Engineer: What surface does this nanobody cover on its target, a pyridoxamine 5'-phosphate oxidase N-terminal domain-containing protein?

The target sequence is: MKDQTLGSAVRDRLATERIAWLCTLRPDGSPHVTPVWFVFVRDTWWIGAERTSVKLRNVENDARVSLALEGGEAPVVAEGRAKVWHVPPDGSPQPAAGQPAAGAAGPGSAAVPPDVAAAFIAKYDWDATASPPSARGRVLFEVPVGRWLLAGTAQ

The starting nanobody is: EVQLLESGGGEVQPGGSLRLSCAASGFTFSTSAMSWYRQAPGKQREWVSTISKEGKTLYAESVKGRFTISRDNAKNTLYLQMSSLRAEDTAVYYCAKLPRRSRLGPLKMENGLYWGQGTLVTVKP

Analyst: It covers two helical stretches and an adjoining acidic loop. The target's P114, A117, A118, I121 and A122 form a nonpolar patch beneath the binder's A33, W47, T50 and L58. In the loop, target D125 and D127 form salt bridges with K53 and K56 of CDR2. CDR3 reaches the other helix, at target D12, A15 and T16. All the complexes and binding outcomes here are computed predictions, not measurements.

Engineer: Call the best design so far the template, beginning with this one. What does K53R+L98I do?

Analyst: It ranks worse. In the template, binder K53 pairs with target D125, while L98 in CDR3 sits against target A15, A122 and K123, spanning both helices. The variant has no reliable pose, so its contacts are unknown. Both mutations keep the chemistry but change the shape, and either could be responsible.

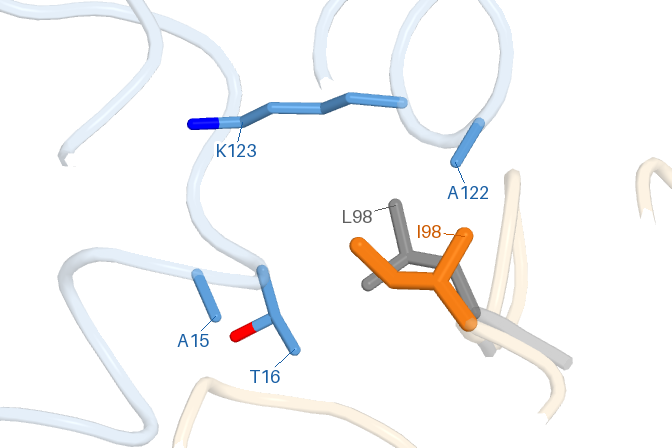
L98I is shown near target A15, T16, A122 and K123, with the old side chain gray, the new one orange and target residues blue. These views use one predicted model apiece and draw its polar contacts as dashes; the description keeps to bonds found in a majority of the models.

Engineer: How about E110D+G112S, in CDR3?

Analyst: That underperforms badly in silico. Binder E110 only grazes target D12, whereas G112 hydrogen-bonds to it through the backbone. The variant cannot be placed with confidence. Glycine allows close approaches and unusual backbone angles, so serine may disturb that bond, though the shorter acid at 110 could also contribute.

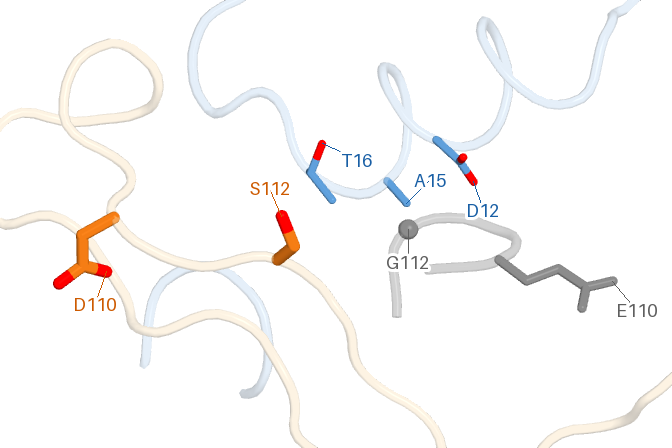
G112S and E110D appear with target D12, A15 and T16, the variant laid onto the template's pose.

Engineer: And A33S+E54S?

Analyst: The pair is predicted to be severely damaging. A33, in CDR1, rests on target I121 and A122, where a hydroxyl might lack a partner. Binder E54 lies near the like-charged target D125, so removing its charge looks helpful on paper. Any such benefit is evidently outweighed, and without a dependable pose the two effects stay entangled.

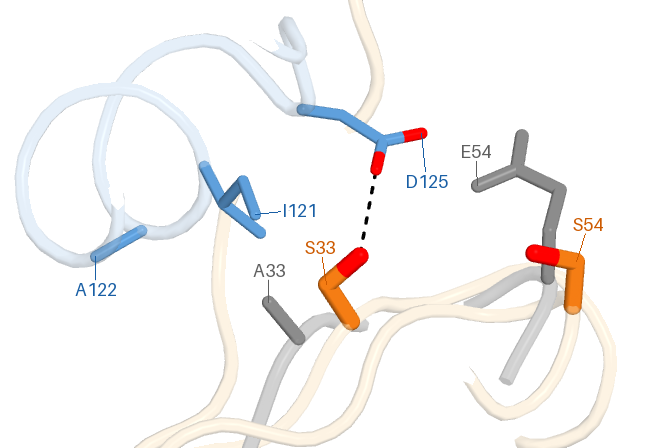
A33S and E54S are drawn with target I121, A122 and D125.

Engineer: What happens with K53H+Y59F, in CDR2?

Analyst: It ranks far worse. Histidine is shorter than lysine and mostly uncharged, so it probably cannot keep the salt bridge to target D125. Binder Y59 only brushes target P114, making it the less obvious suspect, but no trustworthy pose emerges to settle that.

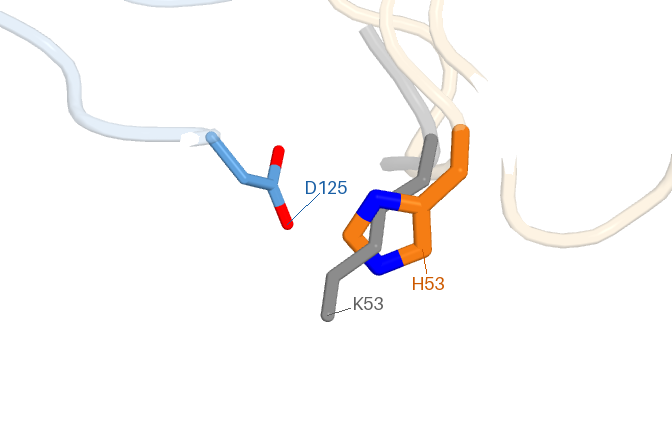
K53H is shown beside target D125.

Engineer: What about E54N+M109T?

Analyst: This design underperforms in silico. It removes the binder's negative charge near target D125 and shortens a CDR3 side chain that lies against target D12. Its placement is uncertain, and the old contacts do not tell us which mutation carries the cost.

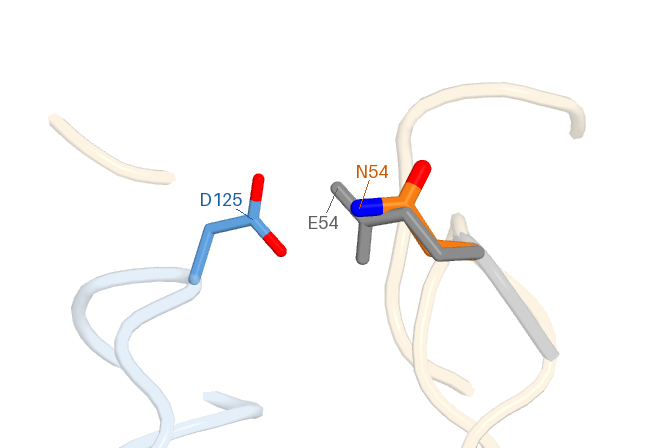
E54N appears near target D125, the variant laid onto the template's pose.

Engineer: How does L98Q+G112H fare?

Analyst: It ranks far worse than the template. A polar amide replaces the leucine that spans the target's helices, and a ring replaces the glycine beside target D12. With no reliable pose, poorer packing and crowding are only plausible explanations.

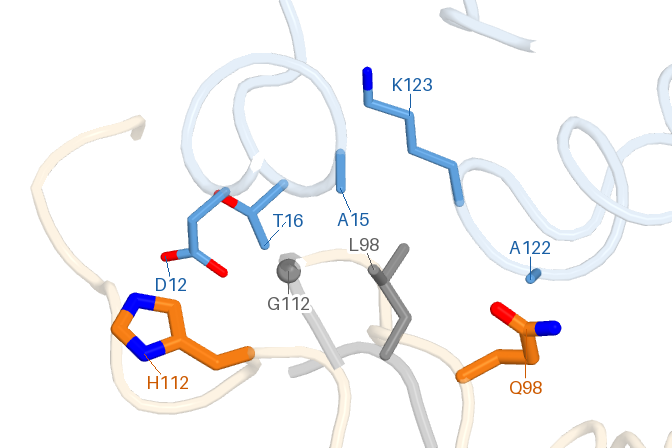
L98Q and G112H are shown with target D12, A15, T16, A122 and K123.

Engineer: And L98Q alone?

Analyst: It is predicted to be damaging, though less so than the pair. Its contacts are unresolved, but target A15, A122 and the hydrocarbon stem of K123 presumably suit leucine better than an amide. The comparison also suggests that G112H adds a penalty of its own near that site, and I would set this design beside L98Q+G112H when reading it.

Engineer: What does K56N+L98Y give?

Analyst: It underperforms by a wide margin in silico. Binder K56 makes a salt bridge with target D127 and a hydrogen bond to T129, and asparagine lacks its charge and reach. Tyrosine may also be too bulky for the leucine's place. The variant has no dependable pose, so neither mutation can be singled out, unlike the lone L98Q.

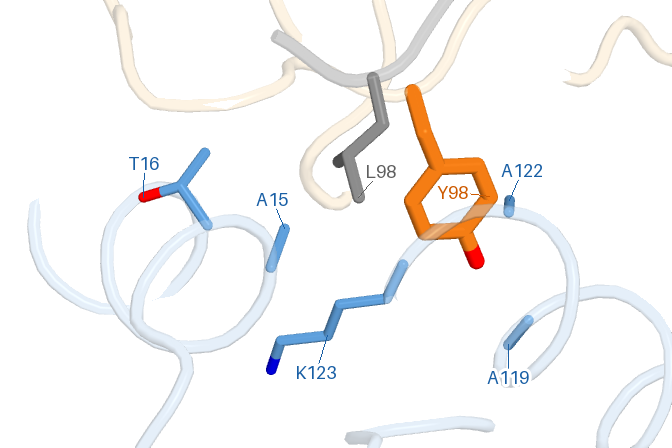
L98Y is drawn among target A15, T16, A119, A122 and K123.

Engineer: So where does the single mutation L98Q stand against the template?

Analyst: It ranks worse, and the starting design remains the template. Because nothing else changes, the loss belongs to binder position 98. Isoleucine and tyrosine there also appear in losing designs, which fits a preference for leucine's shape as well as its nonpolar character, although their partner mutations blur that inference.

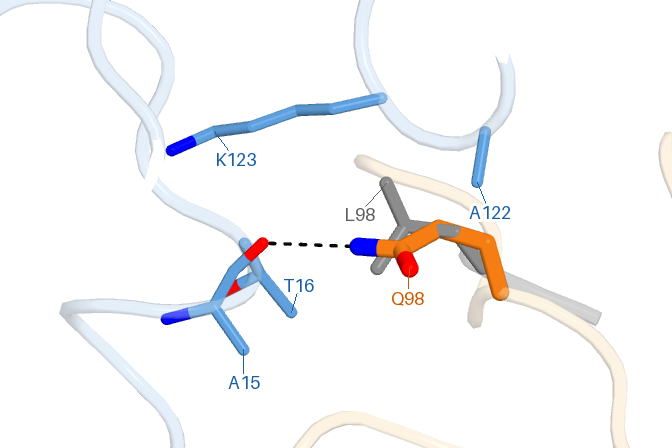
L98Q is shown with target A15, T16, A122 and K123.

Engineer: What about G112D?

Analyst: That is predicted to be highly damaging. It puts a carboxylate where the binder's backbone meets target D12, and no convincing pose results. Repulsion may contribute, but designs with serine or histidine here also fall far behind, suggesting that this position has little tolerance for a side chain.

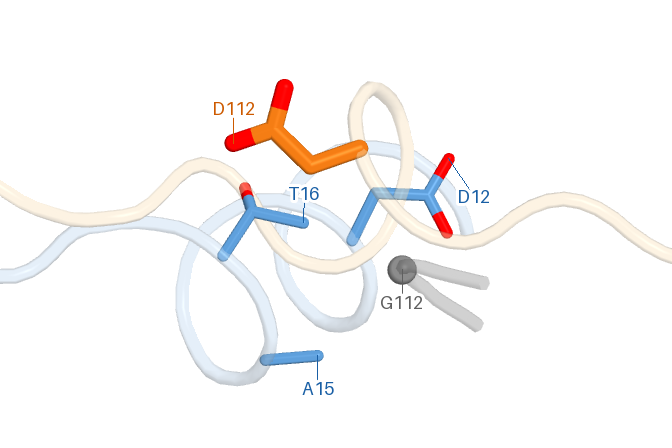
G112D appears with target D12, A15 and T16, the variant laid onto the template's pose.

Engineer: And L104S+M109T, in CDR3?

Analyst: It outperforms the template in silico, so both mutations carry forward. Binder position 104 has no consistent target contact before or after, and T109 gives up methionine's contact with target D12. The contacts therefore do not explain the gain. M109T also appears in the losing pair with E54N, so it cannot be called helpful by itself.

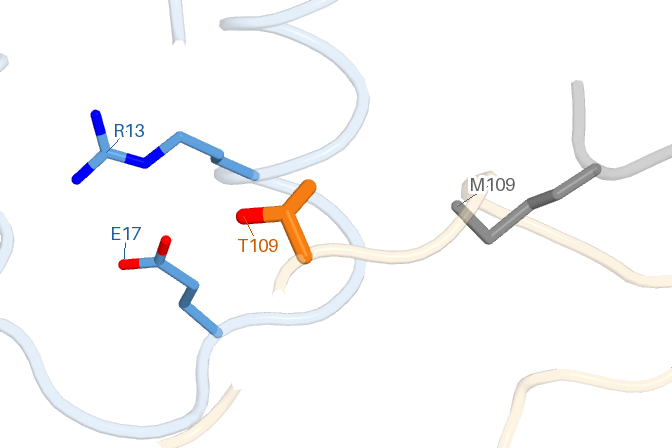
M109T is shown with target R13 and E17, the old binder laid onto the new pose.

Engineer: On that template, what does K56Y+S102Y do?

Analyst: It ranks far worse, and the modeled binder sits differently. Y56 lies against target P114, without lysine's bonds to D127 and T129. In CDR3, S102 only skims target R18, whereas Y102 meets A130, S131 and P132, hydrogen-bonds to D90 and makes a backbone hydrogen bond with R138. These new contacts belong to another pose and apparently do not make up for what is lost.

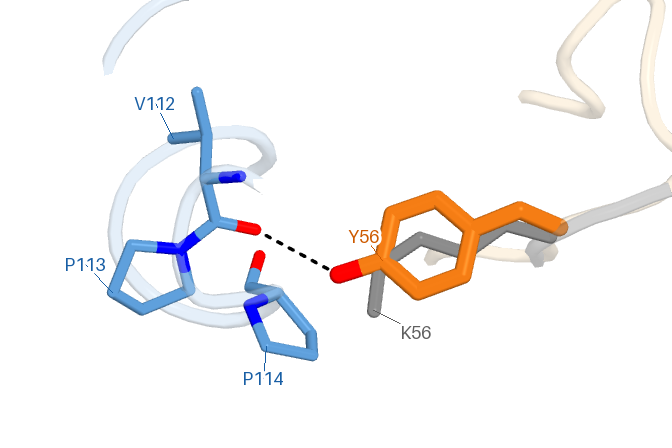
K56Y is drawn with target V112, P113 and P114, the old binder laid onto the new pose.

Engineer: How about L113Y?

Analyst: This mutation is predicted to be advantageous and joins the template. Leucine at this CDR3 position makes no lasting target contact, while tyrosine just reaches target A122. The ring may help cover the edge of the nonpolar patch, but so light a touch is a thin explanation.

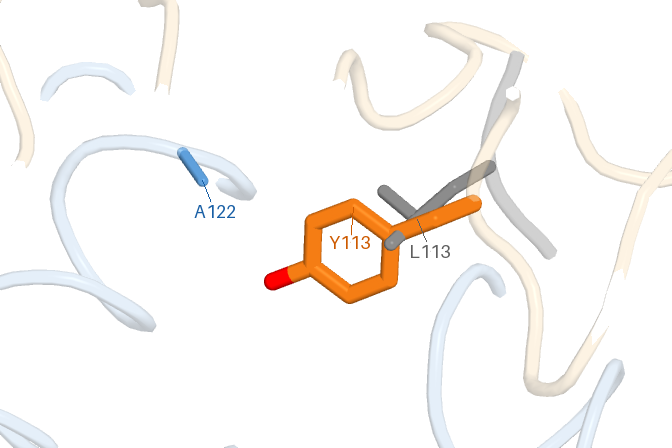
L113Y is shown beside target A122.

Engineer: What happens with A33V+P99S?

Analyst: The design ranks better and becomes the template. Binder A33 contacts only target I121 in the preceding template, while V33 reaches both I121 and A122. In CDR3, P99 rests against target T16, which serine hardly meets. Binder E54 also ends up near target D125 again, despite their like charges. Fuller nonpolar packing by valine is a reasonable explanation, but replacing proline could help by freeing the loop.

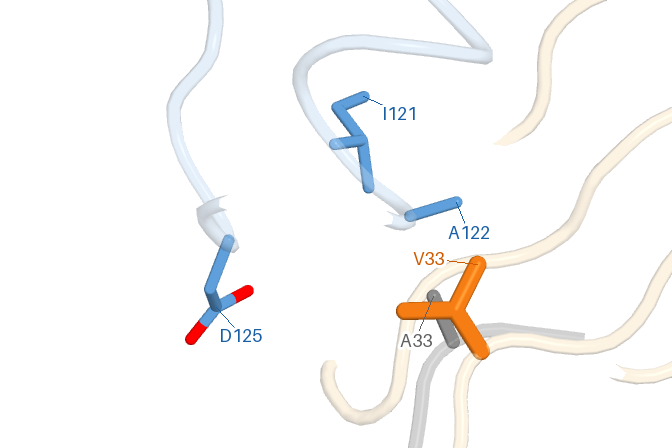
A33V appears with target I121, A122 and D125.

Engineer: And S52I, in CDR2?

Analyst: It underperforms heavily in silico. Serine only grazes target I121, and isoleucine packs against it. However, binder K56 loses the contact it now has with I121, and E54 moves away from target D125. The added bulk seems to displace its CDR2 neighbors, costing more than the new packing provides.

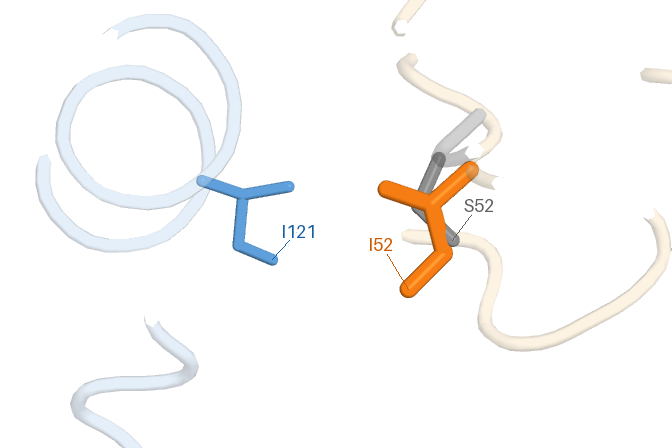
S52I is shown next to target I121.

Engineer: What does R101K+N111Y do, in CDR3?

Analyst: It is predicted to be strongly damaging. Either residue at binder position 101 just brushes target T16. Y111 keeps the backbone hydrogen bond that N111 makes with target D12 and adds packing against R11. Nothing in those contacts accounts for the drop.

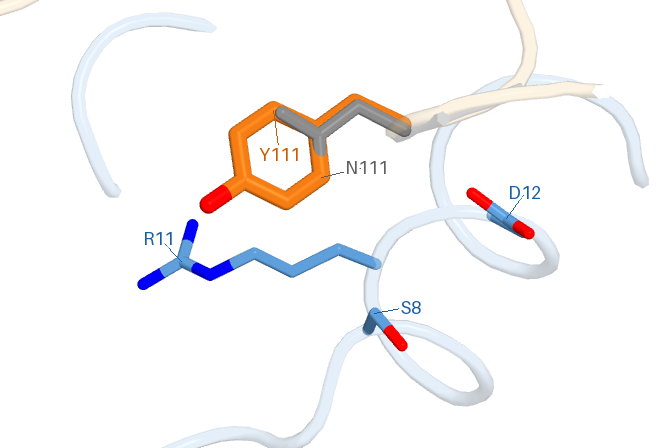
N111Y is drawn with target S8, R11 and D12.

Engineer: Which design is best overall?

Analyst: The one carrying A33V+P99S+L104S+M109T+L113Y. It ranks far better than the start, with moderate confidence in its predicted interface.

Its sequence is: EVQLLESGGGEVQPGGSLRLSCAASGFTFSTSVMSWYRQAPGKQREWVSTISKEGKTLYAESVKGRFTISRDNAKNTLYLQMSSLRAEDTAVYYCAKLSRRSRSGPLKTENGYYWGQGTLVTVKP

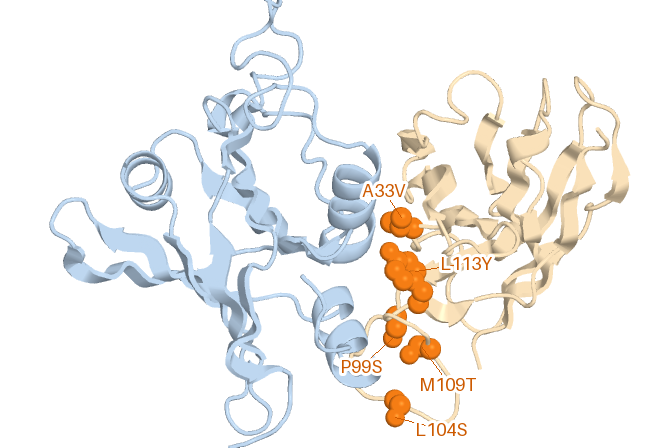
The whole final complex shows the target in pale blue and the binder in pale orange, with side chains that differ from the start as orange spheres.

Engineer: So what does this target want from a binder?

Analyst: The predictions favor nonpolar cover over the target helix from P114 to A122, supplied by binder V33, W47, T50 and L58, with leucine at 98 reaching across to target A15. They favor lysines at binder positions 53 and 56, facing target D125 and D127. At target D12, they favor backbone hydrogen bonds from binder N111 and G112, with glycine kept at 112. Tyrosine is preferred to leucine at binder 113, while V33, S99, S104 and T109 are supported only in pairs.

The clearest things to avoid in the binder are aspartate at 112, glutamine at 98 and the bulk of isoleucine at 52. Paired mutations also argue, less directly, against other side chains at 112, a polar residue at 33 and replacing either lysine.